# Nanobody variants against an Agromyces methyltransferase domain protein

The target is the methylated-DNA-[protein]-cysteine S-methyltransferase DNA binding domain-containing protein from Agromyces.

Target sequence: MPQQHAEGFVEAVLVVVADIPPGQVATYGDVAALLGSRGARAVGQVMARSGGDVPWWRVVRAGGRPPAGHAERARQHYLDEGTPLRPASDDDGYRIDLAACRWRA

Starting nanobody, numbered sequentially along the chain: EVQLVESGGGLVKPGGSLRLSCAASGFTFSTYYMAWFRQAPGKEREFVSAISRGGYTSYARSVKGRFTISRDNAKNSLYLQMNSLRAEDTAVYYCAATLRISRLREEEYYRYWGQGTLVTVSS

Predicted starting complex, target first:
């Protein structure tokens, strides 16, 4: 099966991500659930390929982990927006405090 | 009561420009997804452009590069700048609004609709 996503799904993901307010975040699974379609992995693929012009740092992995491979870039955005973070001992160095800022769309 | 009132339609020559406006009232404008649809004589109503509450914009392929959607939340207003107009752009243009996330191109997801404004592109 091709891993291409329909134009409508790509756009729907980008619309949802653009709606996330500064200082709040959603998980990839949260975005998938709002769309009622496809899972978190499909959302991640859209973000990797098409997410450059939307607030991509506001979509995070489960447990409040920053976007894979972009923890340092994302950190500056979180600081600028007042997104609550907590220390972590893993490679990312911090976690987003989901309980404090999880977006309730 | 929610109201959407379009204006700015008229007669224009091919290659010309028009700017449509939609004045909204009766809801918190900044929280709504807004769109323009159009219906040409004898055709189904079709998506033209949408703007999310977060500012993401979307365009039908036939208008991309020629039309620009924008919103002014302080004035509760939606706009459509239409440049390089063609005869096939002749239609009644409708403003539409919804709180629903995601399905910006599908008219059944829009709850509120204006009465429409006629745009005629003719020599």
């Amino acid at each position: 099966m091709p891993q291409q996503h329909a134009e409508g799904f790509v756009e729907a993901v980008l619309v949802v991500v653009a709606d996330i307010p500064p200082g709040q975040v959603a998980t990839y699974g949260d975005v998938a659930a709002l769309l009622g379609s496809r899972g978190a992995r499909a959302v991640g693929q859209v973000m990797a390929r098409s997410g450059g012009d939307v607030p991509w740092w506001r979509v995070v992995r489960a447990g409040g982990r920053p976007p894979a491979g972009h923890a340092e870039r994302a950190r500056q955005h979180y600081l600028d927006e007042g997104t609550p973070l907590r220390p972590a001992s893993d490679d990312d160095g911090y976690r987003i405090d989901l309980a404090a800022c999880r977006w309730r769309a | 009561e929610v109201q959407l009132v379009e204006s700015g339609g008229g007669l224009v020559k091919p290659g010309g420009s028009l700017r449509l406006s939609c004045a909204a009232s009766g809801f918190t404008f900044s929280t709504y997804y807004m769109a323009w649809f159009r219906q040409a004589p004898g055709k189904e109503r079709e998506f033209v452009s949408a703007i999310s509450r977060g500012g993401y914009t979307s365009y039908a392929r036939s208008v991309k590069g020629r039309f620009t959607i924008s919103r002014d939340n302080a004035k509760n207003s939606l706009y459509l700048q239409m440049n390089s107009l063609r005869a096939e752009d002749t239609a009644v243009y409708y403003c539409a609004a919804t709180l629903r996330i995601s399905r910006l191109r599908e008219e059944e997801y829009y709850r509120y609709w204006g009465q429409g404004t006629l745009v005629t592109v003719s020599s």

All structures and binding outcomes here are computational predictions, not measurements.

Variant 1. G54V, in the nanobody's CDR2, scores below the starting design, which is the first baseline. G54 hydrogen bonds through its backbone to target D19, and with valine there is no reliable pose. A branched side chain may crowd this close approach or strain the loop.

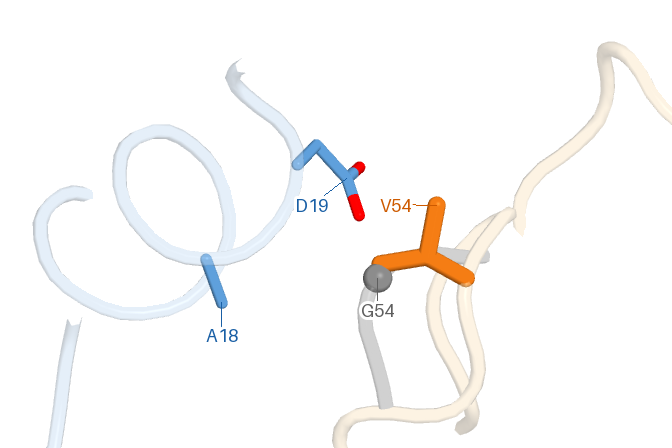
G54V beside target A18 and D19, with the old residue in gray, the new one in orange and the target's residues in blue. The close-ups each come from a single predicted structure, whose polar contacts are dashed; the text goes by what most predictions agree on, which may be fewer bonds.

Variant 2. R53H, also in CDR2, underperforms in silico. The arginine forms a salt bridge with target D19, whereas the histidine variant cannot be placed with confidence. Histidine is shorter and mostly uncharged, so it is probably a poorer partner for the aspartate.

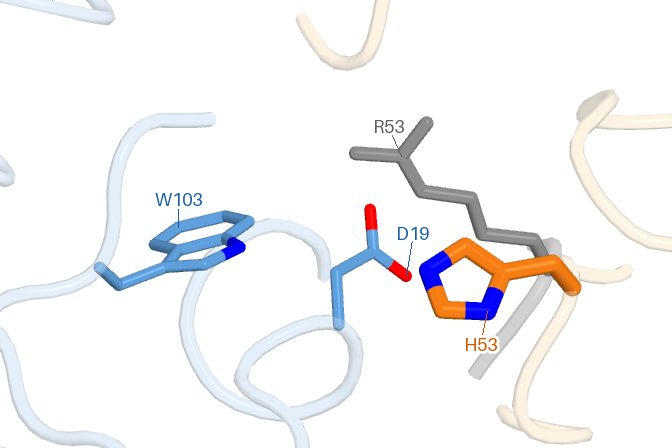
R53H laid onto the baseline pose, near target D19 and W103.

Variant 3. The CDR2 mutation S52R scores below the baseline. The serine only grazes target V15, A18 and D19. Arginine could in principle pair with D19, but no convincing pose emerges, perhaps because the space is too tight for it.

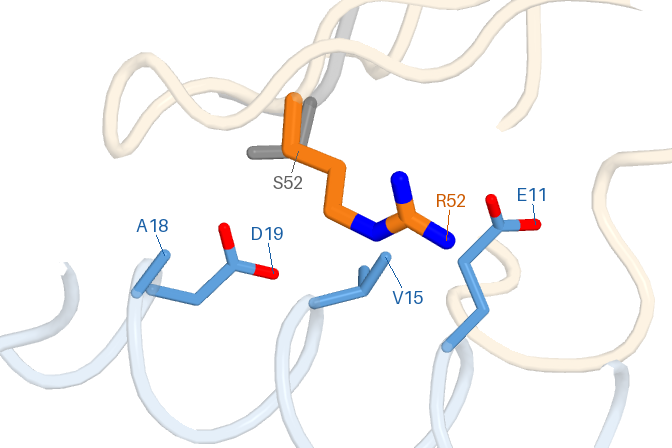
S52R laid onto the baseline pose, with target E11, V15, A18 and D19.

Variant 4. R53K underperforms the baseline. Lysine keeps the charge that arginine uses to pair with target D19, yet the pose becomes uncertain. In this design, arginine's reach and broad hydrogen-bonding group may matter as well as its charge.

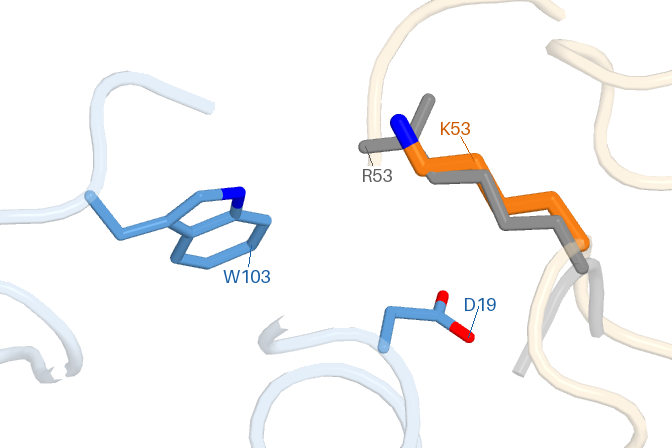
R53K near target D19 and W103.

Variant 5. R53H/I101A, spanning CDR2 and CDR3, scores below the baseline. It replaces both the arginine paired with target D19 and the isoleucine resting against target V16, and leaves no dependable pose. Alanine offers less hydrophobic surface, but R53H already underperforms alone, so the effect of I101A is unknown.

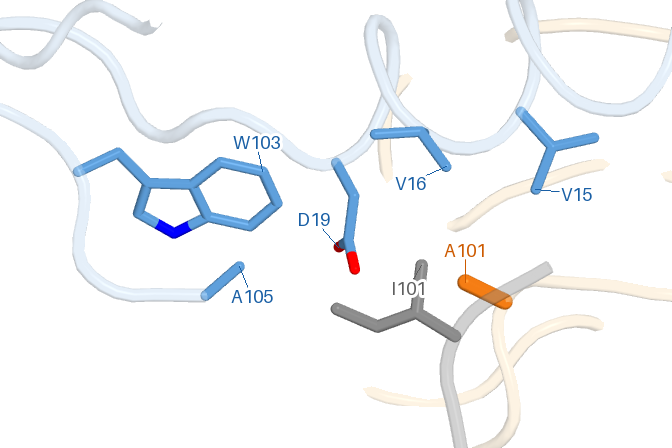
I101A with target V15, V16, D19, W103 and A105.

Variant 6. G54F/R105G underperforms in silico. In the baseline, G54 hydrogen bonds to target D19, while R105 in CDR3 lies against target E11 and forms a salt bridge with it. The variant's placement is unresolved, and either the bulky ring or the lost charge could be responsible.

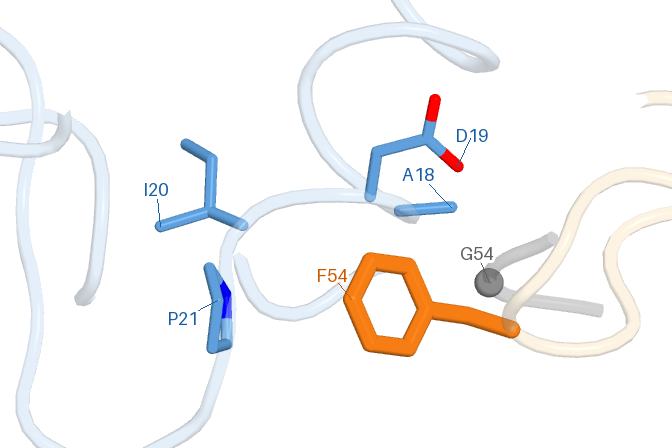
G54F laid onto the baseline pose, beside target A18, D19, I20 and P21.

Variant 7. Y56K/R105N scores below the baseline. The ring of Y56 in CDR2 covers target E11, L14 and V15, and R105 pairs with E11. Lysine seems a poor match for the two hydrophobic residues, and neutral asparagine cannot form a salt bridge. No trustworthy pose results, and the two effects cannot be separated.

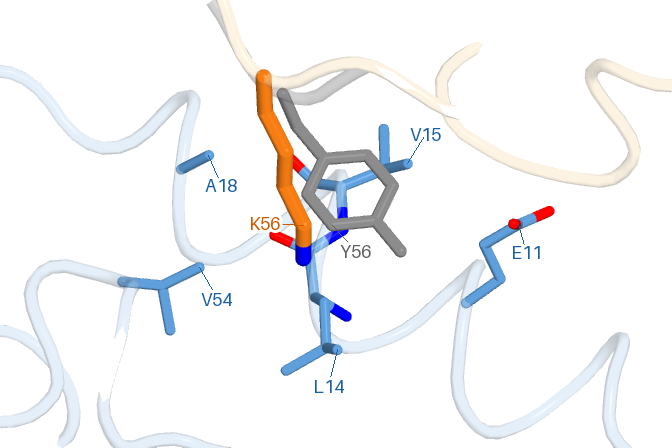
Y56K laid onto the baseline pose, with target E11, L14, V15, A18 and V54.

Variant 8. S102G, in CDR3, outperforms the baseline in silico and is carried forward. The serine has no consistent contact with the target, while glycine brushes target A12 and V15. Such light contact explains little, but dropping a polar side chain may let the loop settle closer to this hydrophobic stretch of helix.

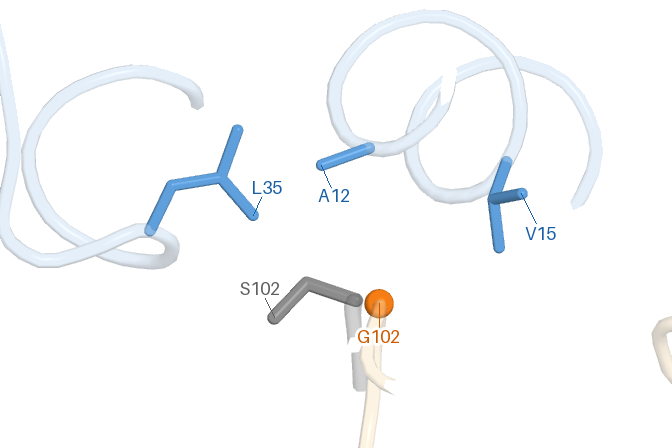
S102G near target A12, V15 and L35.

Variant 9. S58Y, in CDR2, scores far below the new baseline. The serine hydrogen bonds to target E11, and with tyrosine the nanobody has no well-defined pose. Tyrosine keeps a hydroxyl but holds it beyond a large ring that probably does not fit here.

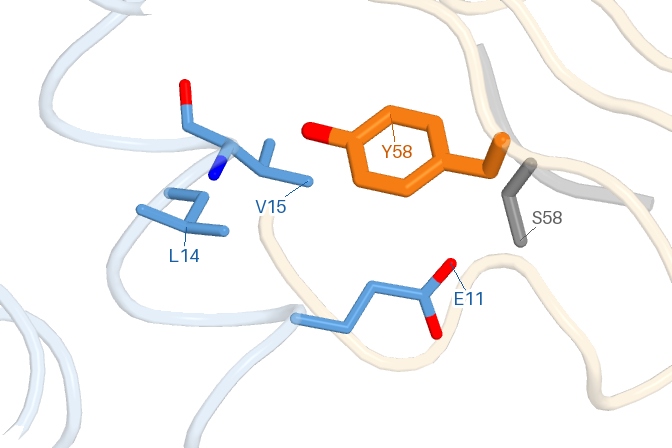
S58Y with target E11, L14 and V15.

Variant 10. Y33R, in CDR1, scores about level with the baseline and is not kept. The tyrosine sits against target V15 and D19 and hydrogen bonds to D19, while arginine forms a salt bridge with D19 instead. Elsewhere in the binder, R53 loses its own salt bridge to D19, S52 gains a hydrogen bond to it, and Y56 reaches target V54. The aspartate appears to trade one arginine for another, with little net effect.

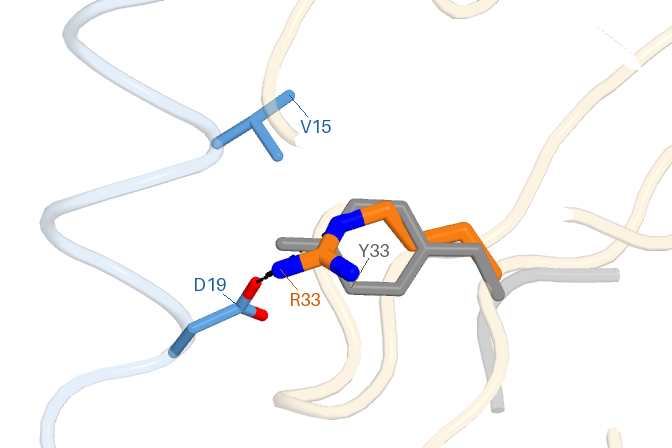
Y33R beside target V15 and D19.

Variant 11. S58I scores above the baseline and joins S102G in the design. Serine's hydrogen bond to target E11 gives way to packing against the same residue, whose side chain has a nonpolar stem. Binder Y56 leaves E11 and picks up target A18 and V54. The gain may come from both the isoleucine's fit and the more hydrophobic setting for Y56.

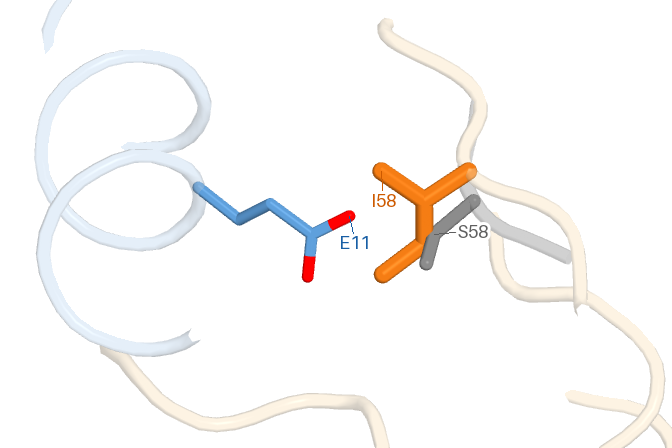
S58I next to target E11.

Variant 12. R53K/R103Y outperforms the baseline in silico, and both mutations are kept. Lysine only skims target D19, giving up arginine's packing and salt bridge. In CDR3, R103 has no stable contact, but Y103 lies across target G8, F9, A12 and L35, a nonpolar patch suited to an aromatic ring. The pose shifts: binder I101 gains packing against target V16, while Y33 loses it with target V15 and Y56 with target L14. Since R53K underperforms in the starting design, tyrosine is the likelier source of the gain, although it is not tested alone.

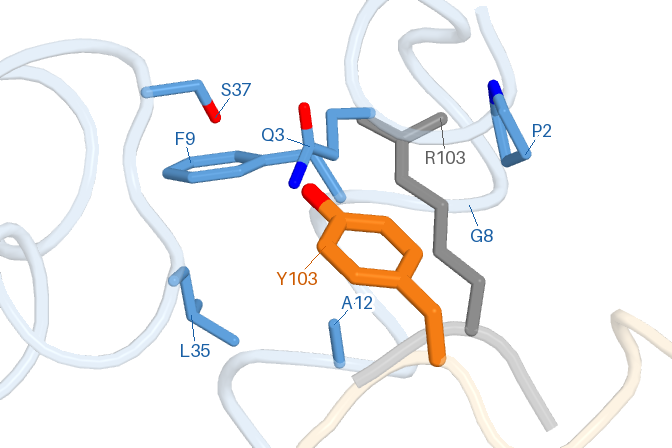
R103Y among target P2, Q3, G8, F9, A12, L35 and S37.

Variant 13. K53R/R105Y scores far below this updated baseline. R53 recovers its salt bridge with target D19, but Y105 rests on target G8 in place of arginine's packing and salt bridge with E11. Binder Y33 and Y56 regain target V15 and L14 respectively, and R61 pairs with target E7. Losing the E11 pairing may outweigh these additions, though the return to R53 could also contribute.

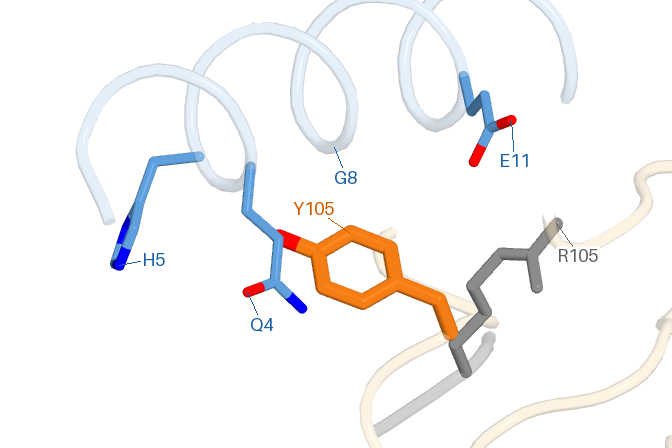
R105Y with target Q4, H5, G8 and E11.

Variant 14. G102Y underperforms in silico. Glycine lightly touches target A12, V15, V16 and L35, and tyrosine presses against the last three. The pose moves, and binder I101 loses target V16, even as Y33, K53 and Y56 gain packing against target V15, D19 and L14 respectively. The ring may be pushing CDR3 out of a more favorable arrangement.

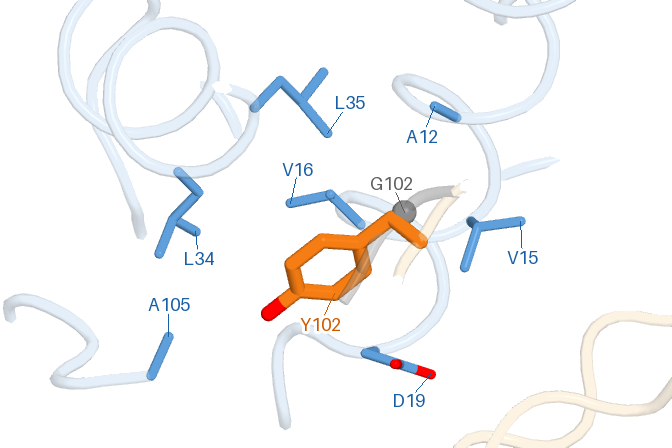
G102Y near target A12, V15, V16, D19, L34 and L35.

Variant 15. R105I scores below the baseline. Isoleucine contacts target G8, and arginine's packing and salt bridge with target E11 disappear. Binder Y56 regains target L14, without making up the difference. This single mutation supports the idea that E11 favors a long, positively charged partner.

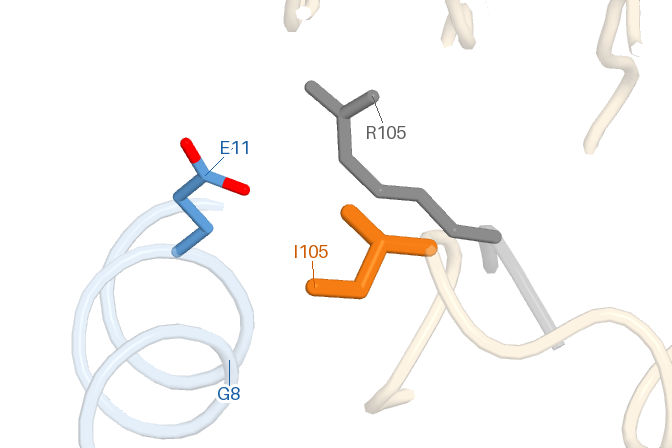
R105I beside target G8 and E11.

Variant 16. The CDR3 mutation L104I underperforms the baseline. Both side chains lie against target V15, and binder Y33 and K53 gain packing with target V15 and D19 respectively. However, neighboring R105 no longer packs against target E11. Branching closer to the backbone may nudge the loop enough to disturb that arginine.

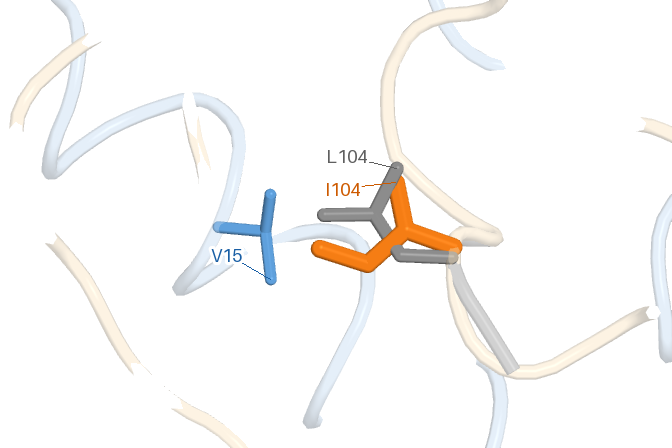
L104I next to target V15.

Variant 17. I58H scores far below the baseline. Isoleucine sits against target E11, whereas histidine contacts target V15. That exchange alone does not explain the size of the drop, but together with S58Y it suggests that a ring suits this position poorly.

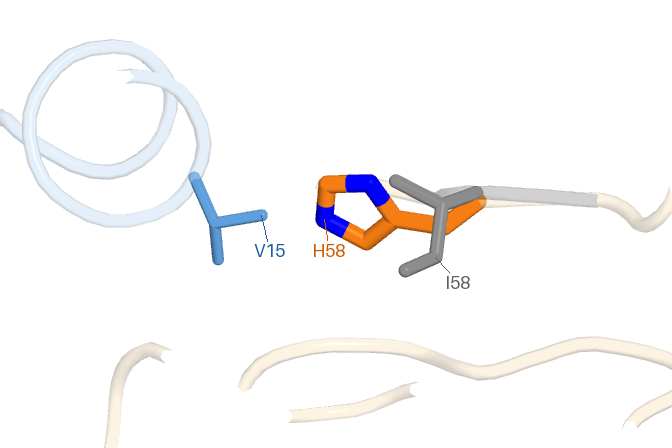
I58H near target V15, with the baseline nanobody laid onto the variant's pose.

Variant 18. K53R/G102L underperforms by a wide margin. R53 again packs and forms a salt bridge with target D19, and binder Y56 regains target L14. Leucine replaces glycine's light contacts with packing against target L35, while binder Y103 loses target G8, A12 and L35. Leucine plausibly crowds the tyrosine off its patch, although neither mutation is isolated here.

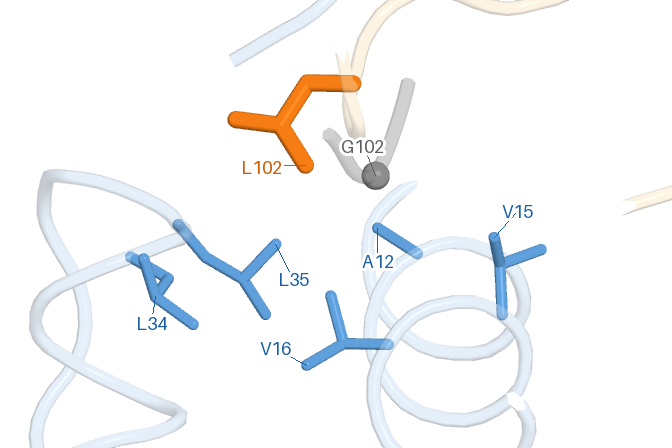
G102L with target A12, V15, V16, L34 and L35.

The best design overall is variant 12, which carries R53K/S58I/S102G/R103Y relative to the start. It scores far above the starting design in silico, and its interface is predicted with moderate confidence.

Final sequence: EVQLVESGGGLVKPGGSLRLSCAASGFTFSTYYMAWFRQAPGKEREFVSAISKGGYTIYARSVKGRFTISRDNAKNSLYLQMNSLRAEDTAVYYCAATLRIGYLREEEYYRYWGQGTLVTVSS

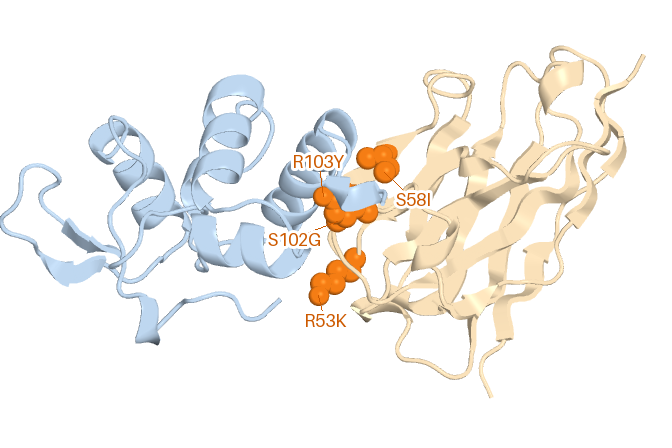
The final complex, with the target in pale blue, the binder in pale orange and the side chains that differ from the start as orange spheres.

The predictions favor a binder that covers the hydrophobic face of a target helix and supplies partners for its acidic residues, E11 and D19. In CDR3, that means an aromatic Y103 over target G8, F9, A12 and L35, with aliphatic I101 on V16 and L104 on V15. In CDR2, the Y56 ring covers target V15 and A18. Target E11 is best served by a positively charged R105 and an aliphatic I58, and binder E106 adds a contact with target P2.

Target D19 takes hydrogen bonds from binder Y33, S52 and the backbone of G54. Arginine is preferred at binder position 53 in the starting design, but the best design does without its salt bridge.

The predictions argue against large side chains at binder positions 52, 54 and 102, rings at 58, isoleucine at 104 and uncharged residues at 105. They also disfavor extra contacts that come at the expense of Y103 on its hydrophobic patch or R105 against target E11.